# Substitutions in a minibinder against a Phenylobacterium FxLYD domain-containing protein

The target was an FxLYD domain-containing protein from Phenylobacterium sp., or possibly one domain of it.

Target sequence: MIELIFAAALANSIAAPPGIWARARWGAMRPNIELEIENRSTVKAWLVDVTCKAYDARGAVVAVSTSNVAELEPGERTKTWAVADGRATAVRFACNVDVNDWRRPD

Starting binder: DEKIEELIRKFEELAKKHGLKAIVKVEKNYVRVIFRRPDGSKLFENFYNRPKDDEKLVEILKMLYYPIKDALS

Modelled complex:
Amino acid sequence: MIELIFAAALANSIAAPPGIWARARWGAMRPNIELEIENRSTVKAWLVDVTCKAYDARGAVVAVSTSNVAELEPGERTKTWAVADGRATAVRFACNVDVNDWRRPD
Amino acid sequence: DEKIEELIRKFEELAKKHGLKAIVKVEKNYVRVIFRRPDGSKLFENFYNRPKDDEKLVEILKMLYYPIKDALS
Repeated sequence: MIELIFAAALANSIAAPPGIWARARWGAMRPNIELEIENRSTVKAWLVDVTCKAYDARGAVVAVSTSNVAELEPGERTKTWAVADGRATAVRFACNVDVNDWRRPD
Repeated sequence: DEKIEELIRKFEELAKKHGLKAIVKVEKNYVRVIFRRPDGSKLFENFYNRPKDDEKLVEILKMLYYPIKDALS
């Protein structure tokens, strides 16, 4: 049972701040990553930054990729791609979403 | 640049083929690629600080174009 818990901890992950819903999956070609993000707050999100690391089977980082979204209105959802130069054999990714500025519409 | 204009046209043609509208803004300080649905809602967006070297800008646009094309296939 402990081994199953550790195996789940090695699964793909995505972290986002409060008010942002996000999910991510491998793109058609690794290590590209397709993300979907939604602003579930009542305040505009400005300069939404996405950084992802892709890992090989040994746990080494084999690619770092980024994506940005200039703005998300309250309730707005978008896809974005974290793309990396070249191809690498990757088995897992971890992404982090951050909002640079939260702006009230008024 | 002729290569950048060609890539913009390729994004526009790709979007049109799939019933979408591409908006590709190449400005002094940034590059923004947006695909919108017919109702005006955003389907995709990628935004980047504009690299100083236009060859790097072409590389970024190419790197983005193919994943989008594959996703729409």

All structures and effects on binding described here were computed rather than measured.

## Step 1: L43R+E45Y

Binder Leu43 and Glu45, on strand 3, paired backbones with target Lys79. Glu45 also lay against target Val69 and hydrogen-bonded to Ala70, Thr78 and Thr80. Checked in silico, L43R+E45Y looked like a major downgrade. No reliable pose emerged, so neither substitution could be singled out, and the starting design was kept.

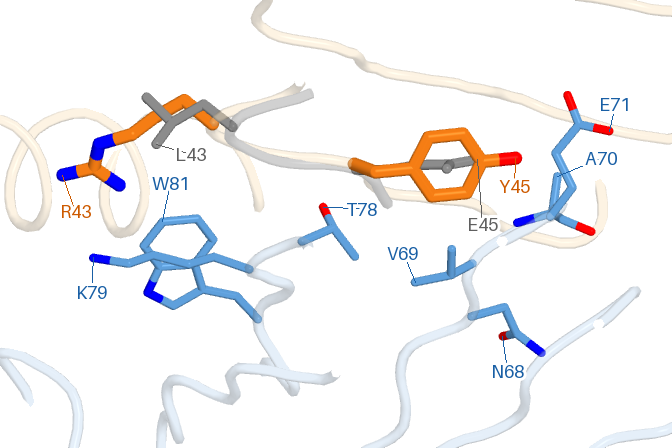
L43R+E45Y laid onto the earlier pose, with old side chains gray, new ones orange and target residues, including Val69, Thr78 and Lys79, blue. Here and below, any dashes link polar atoms that lie close in one sampled model; a bond that most other predictions lack is treated as absent in the text.

## Step 2: R32D+E45G

Binder Arg32, on strand 2, touched target Ala70 and formed a salt bridge with Glu71; binder Glu45 rested on target Val69. For this variant, predicted binding was far worse. Asp32 lost the salt bridge, and Gly45 kept only its backbone bonds, suggesting that strand pairing alone was insufficient.

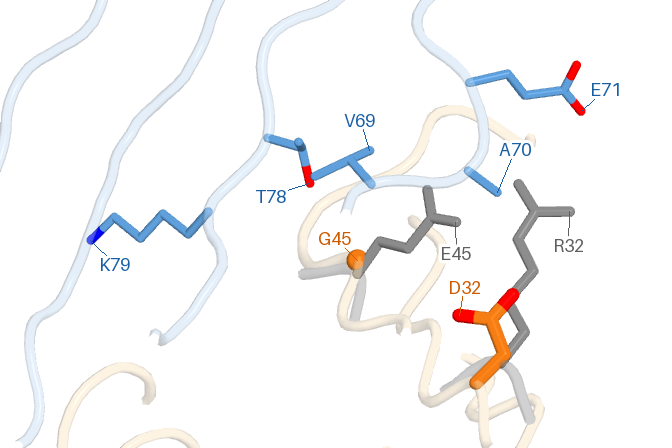
R32D+E45G near target Val69, Ala70 and Glu71.

## Step 3: N29G+K42R

In the binder's loops, Asn29 had no lasting target contact, while Lys42 engaged the target's Glu71 backbone, Glu76 carboxylate and Thr78. N29G+K42R was predicted to make a much poorer binder than the best design so far. The complex could not be modelled with confidence, although arginine preserved the charge, and the cause remained unclear.

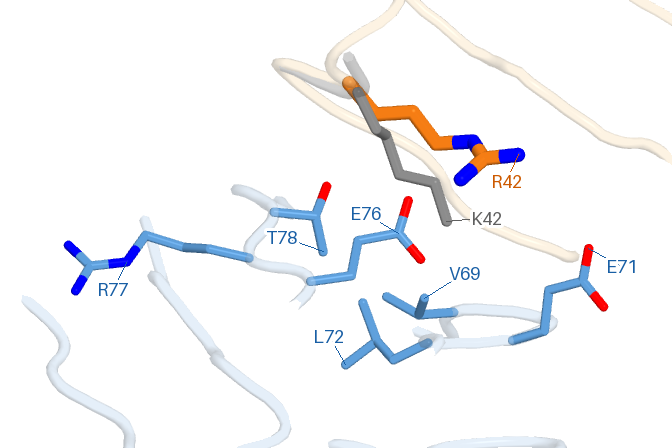
K42R laid onto the earlier pose near target Glu71, Glu76 and Thr78.

## Step 4: R32K+K42T

Binder Arg32 and Lys42 formed salt bridges with target Glu71 and Glu76, respectively. In silico, R32K+K42T looked like a severe setback. No dependable pose was found. Threonine, short and neutral, could not have replaced the bridge to Glu76, which may have contributed.

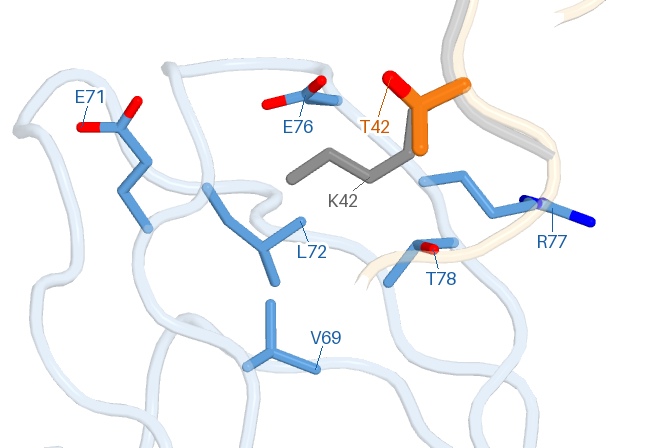
K42T laid onto the earlier pose near target Glu71, Glu76 and Thr78.

## Step 5: F47A+L64R

Binder Phe47, on strand 3, paired backbones with target Asn68 and lay against target Leu47, Val69 and Ala70. Binder Leu64, on helix 2, grazed target Trp81. The variant was expected to bind far worse. Ala47 kept the pairing but no longer reached target Leu47, and Arg64 only brushed target Val83. Lost nonpolar bulk at either position could have been responsible.

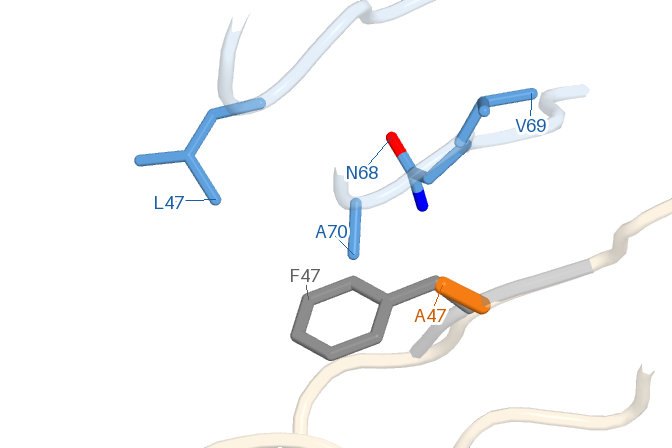
F47A beside target Leu47, Asn68, Val69 and Ala70.

## Step 6: R32E+N46H

Binder Arg32 bridged to target Glu71, while binder Asn46 hydrogen-bonded to target Ser67, Thr80 and the Trp81 backbone. R32E+N46H was computed to be much poorer than the best design so far. It gave no trustworthy pose. Glu32 might have repelled Glu71, or histidine might have fitted badly in asparagine's polar niche.

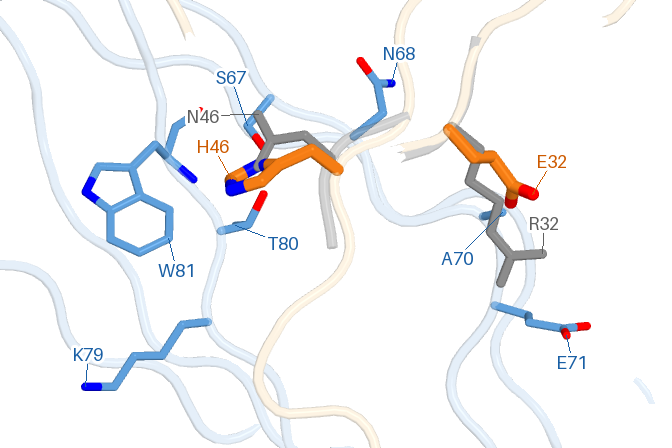
R32E+N46H laid onto the earlier pose near target Ser67, Glu71, Thr80 and Trp81.

## Step 7: A71D

Binder Ala71, on helix 2, touched only target Trp81. Checked in silico, A71D looked like an upgrade, and it was carried forward. Asp71 stayed against Trp81 and formed salt bridges with target Arg25 and Lys79. These apparently outweighed its proximity to the like-charged target Glu34.

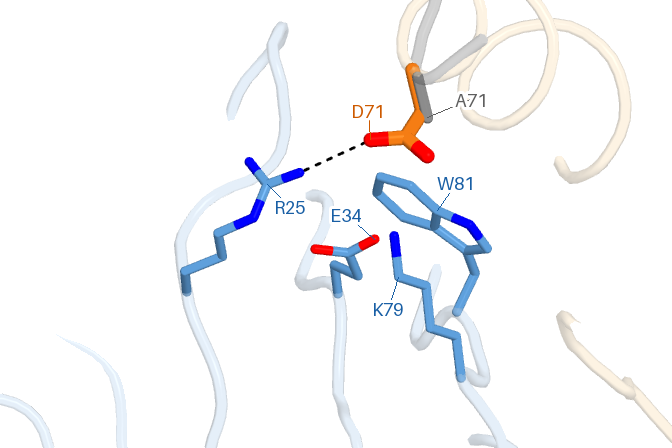
A71D among target Arg25, Glu34, Lys79 and Trp81.

## Step 8: F44S

Binder Phe44, on strand 3, leaned on target Lys79. For the F44S variant, predicted binding was essentially unchanged, and Phe44 stayed. Ser44 touched target Lys79 and Trp81 while neighboring contacts rearranged, so the aromatic ring seemed dispensable.

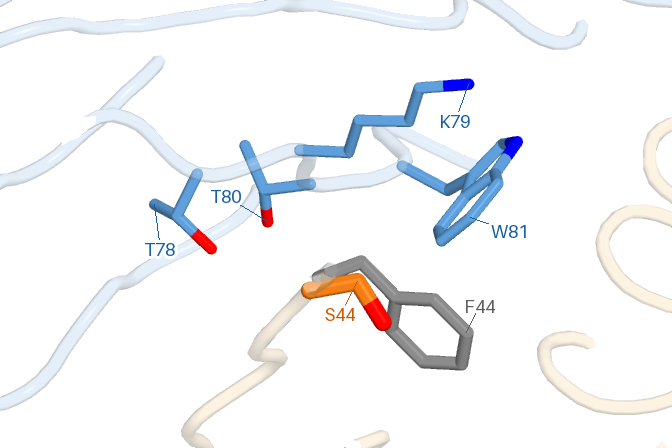
F44S beside target Lys79 and Trp81.

## Step 9: L43Q

Binder Leu43 contacted the target only through its backbone, at Lys79. L43Q was predicted to be far poorer than the best design so far. Gln43 kept that pairing and added a backbone bond to target Thr78, but binder Arg32 and Lys42 lost their salt bridges. Leucine may have supported the binder's local structure; its own target contacts did not explain the drop.

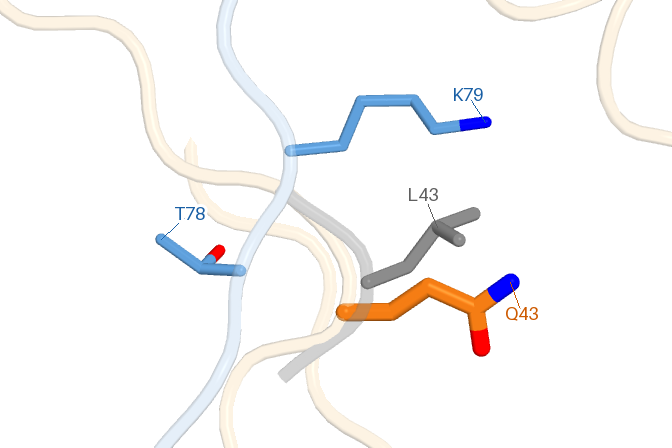
L43Q beside target Thr78 and Lys79.

## Step 10: E45V+D70S

Binder Glu45 reached across target Val69 to the Ala70 backbone, and binder Asp70, on helix 2, skimmed target Ala28. In silico, E45V+D70S looked like a large downgrade. Val45 still touched Val69 but lost the bond to Ala70, and Ser70 made no stable contact. Valine's short reach was a plausible cause, though not an isolated one.

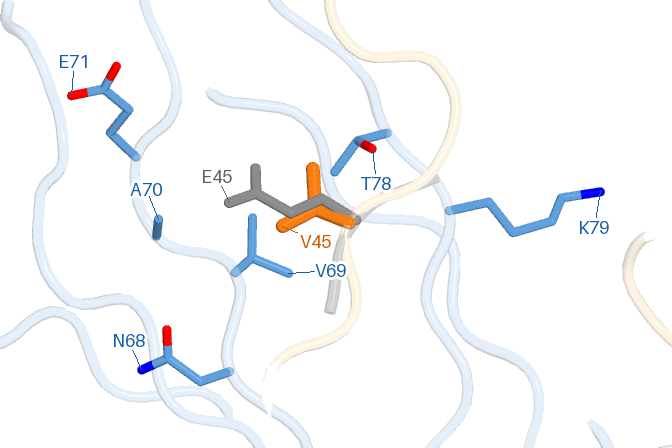
E45V near target Val69, Ala70 and Lys79.

## Step 11: E45D

This substitution shortened binder Glu45, which hydrogen-bonded to the target's Ala70 backbone, by one methylene. The modelled interface bound far worse. Asp45 retained the charge, the strand pairing and the contact with target Val69, but missed Ala70. Length therefore seemed to matter more than negative charge.

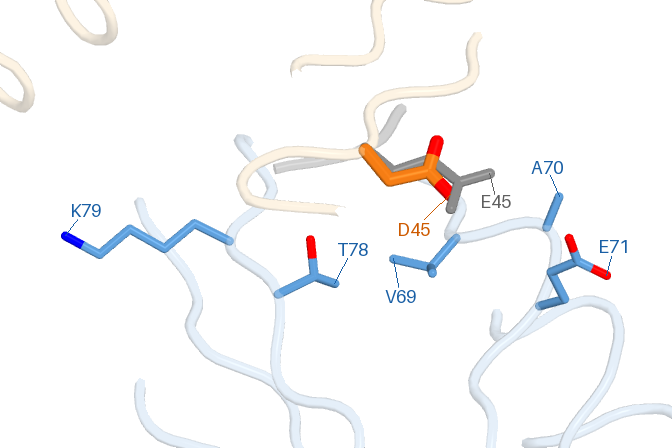
E45D near target Val69, Ala70 and Lys79.

## Step 12: E45P

The backbone of binder Glu45 bonded to target Thr78, Lys79 and Thr80. E45P was expected to make a much poorer binder than the best design so far. The pose shifted, and Pro45 made only glancing contacts. Proline lacks an amide hydrogen and distorts strands, which probably broke the pairing.

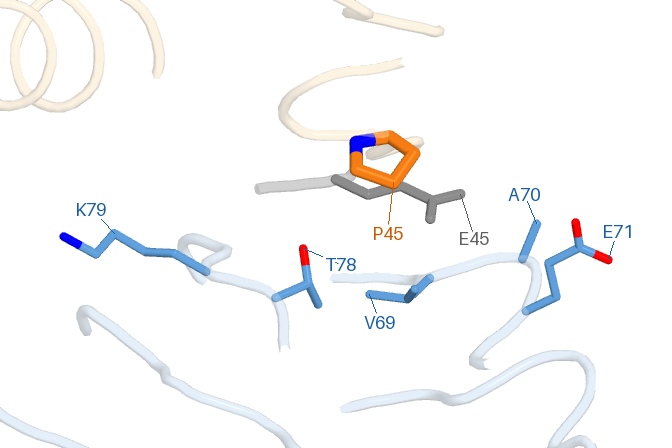
E45P near target Val69, Thr78 and Lys79.

## Step 13: F44S+P67N

Binder Phe44 lay on target Lys79, and binder Pro67, on helix 2, on target Trp81. Checked in silico, F44S+P67N looked like an improvement, and both were carried forward. Asn67 stayed on Trp81 and hydrogen-bonded to the target's Ala28 backbone, which proline could not do. Ser44 gained a backbone bond to target Thr78. Since F44S alone had been neutral, the gain likely came from Asn67, alone or together with Ser44.

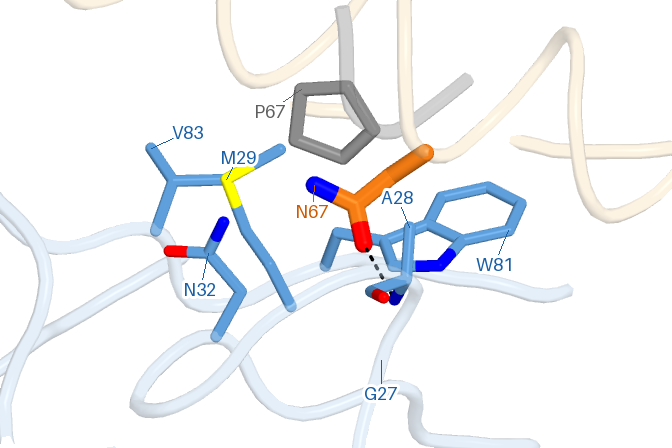
P67N near target Ala28, Met29 and Trp81.

## Step 14: F47L+L64F

Binder Phe47 now engaged only target Asn68, and binder Leu64 rested on target Trp81. The variant was predicted to bind no differently and was not retained. Binder Leu47 kept Asn68 and added target Ala70, while Phe64 touched target Val83 instead of Trp81. Both nonpolar exchanges may have been tolerated, or their effects may have cancelled.

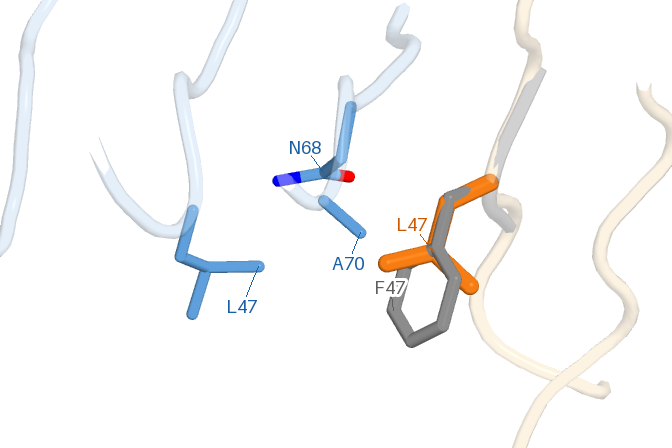
F47L beside target Leu47, Asn68 and Ala70.

## Step 15: E45K+F47Y

Binder Glu45 lay across target Val69 and Ala70, and binder Phe47 against target Asn68. E45K+F47Y was computed to be on par with the best design so far, which stood. Lys45 bonded to the target's Glu71 backbone and bridged to Glu76, while binder Lys42 lost its contacts with those side-chain partners. Tyr47 touched target Asn68 and Ala70. The long lysine apparently took over its neighbor's role without net gain.

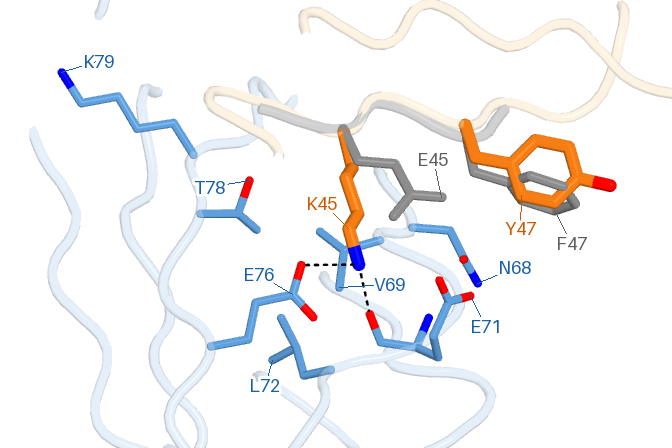
E45K+F47Y near target Asn68, Val69, Glu71 and Glu76.

## Step 16: R32K+D70T

By now binder Arg32 only grazed target Ala70 and Glu71, while binder Asp70 touched target Ala28. In silico, R32K+D70T looked like a wash, and neither was kept. Lys32 made no persistent contact, and Thr70 still met Ala28, suggesting that neither original side chain was essential in this design.

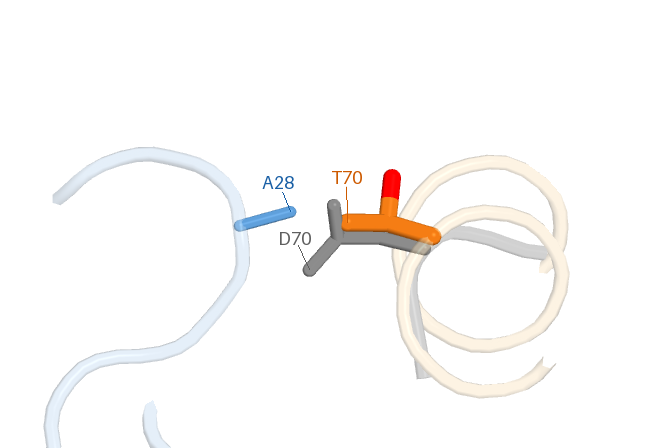
D70T beside target Ala28.

## Step 17: F47L+D71R

Binder Phe47 engaged target Asn68. Binder Asp71 touched target Trp81 and bridged to Lys79, but sat near Glu34. For this variant, predicted binding was better, and both substitutions were carried forward. Binder Leu47 added a backbone bond to Asn68 and contact with target Ala70. Arg71 stayed on Trp81 and bridged to Glu34, though close to the positive target Arg25 and Lys79. This mixed patch seemed to offer a partner to either charge, but neither substitution was tested alone.

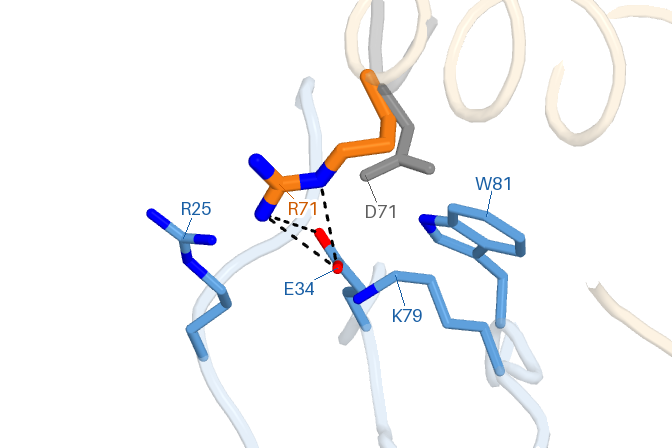
D71R among target Arg25, Glu34, Lys79 and Trp81.

## Step 18: E45K+I60M

Binder Glu45 contacted target Val69, Ala70, Lys79 and Thr80, while binder Ile60, on helix 2, brushed target Val83. E45K+I60M was predicted to be far poorer than the best design so far and was dropped. No credible pose remained. Lys45 had been tolerated in step 15, so Met60 or the changed surroundings may have been responsible.

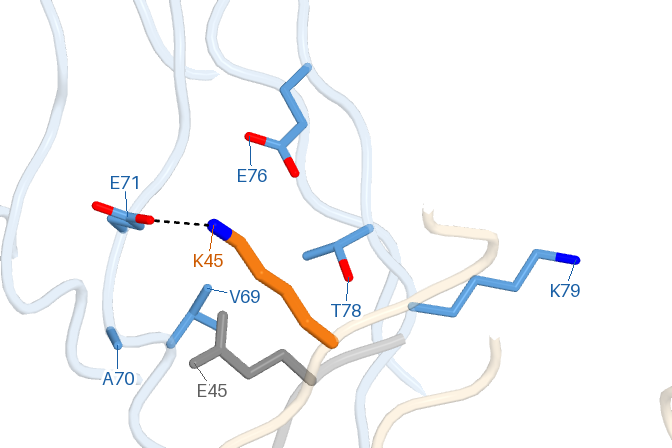
E45K laid onto the earlier pose near target Val69, Ala70, Glu71 and Glu76.

## What the predictions favored

The best design overall came from step 17 and differed from the start by F44S+F47L+P67N+A71R. It had a confidently modelled interface and was predicted to bind far better than the starting binder.

Final binder: DEKIEELIRKFEELAKKHGLKAIVKVEKNYVRVIFRRPDGSKLSENLYNRPKDDEKLVEILKMLYYNIKDRLS

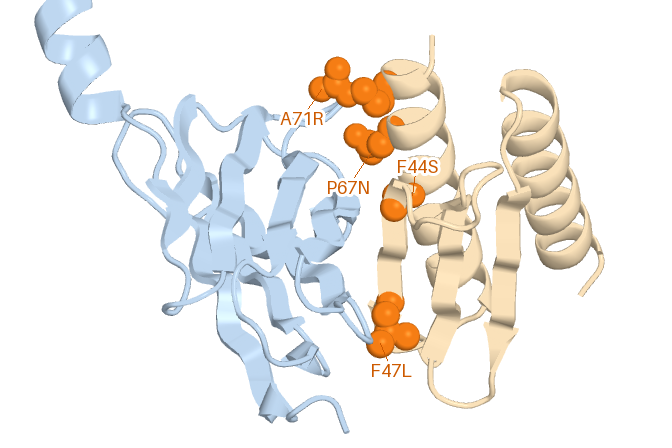
The final complex, with the target pale blue, the binder pale orange and side chains differing from the start as orange spheres.

The predictions favored backbone pairing of binder strand 3 with target Asn68 and Thr78 to Thr80. Binder position 45 needed a long, flexible side chain, most reliably glutamate reaching the target's Ala70 backbone. Leucine was preferred at 43, serine sufficed at 44, and leucine or an aromatic ring suited 47. Binder Lys42 and Asn46 were best left in place, although they were only changed alongside other residues.

On helix 2, the predictions favored packing around target Trp81, with a nonpolar residue at binder position 64, asparagine at 67 bonding to the target's Ala28 backbone, and a charged residue at 71 to pair within the target's Arg25, Glu34 and Lys79 patch.

They disfavored proline or aspartate at binder position 45 and glutamine at 43. With less certainty, because these came in pairs, they also disfavored glycine, valine or tyrosine at 45, alanine at 47, and an acidic residue at 32, facing target Glu71.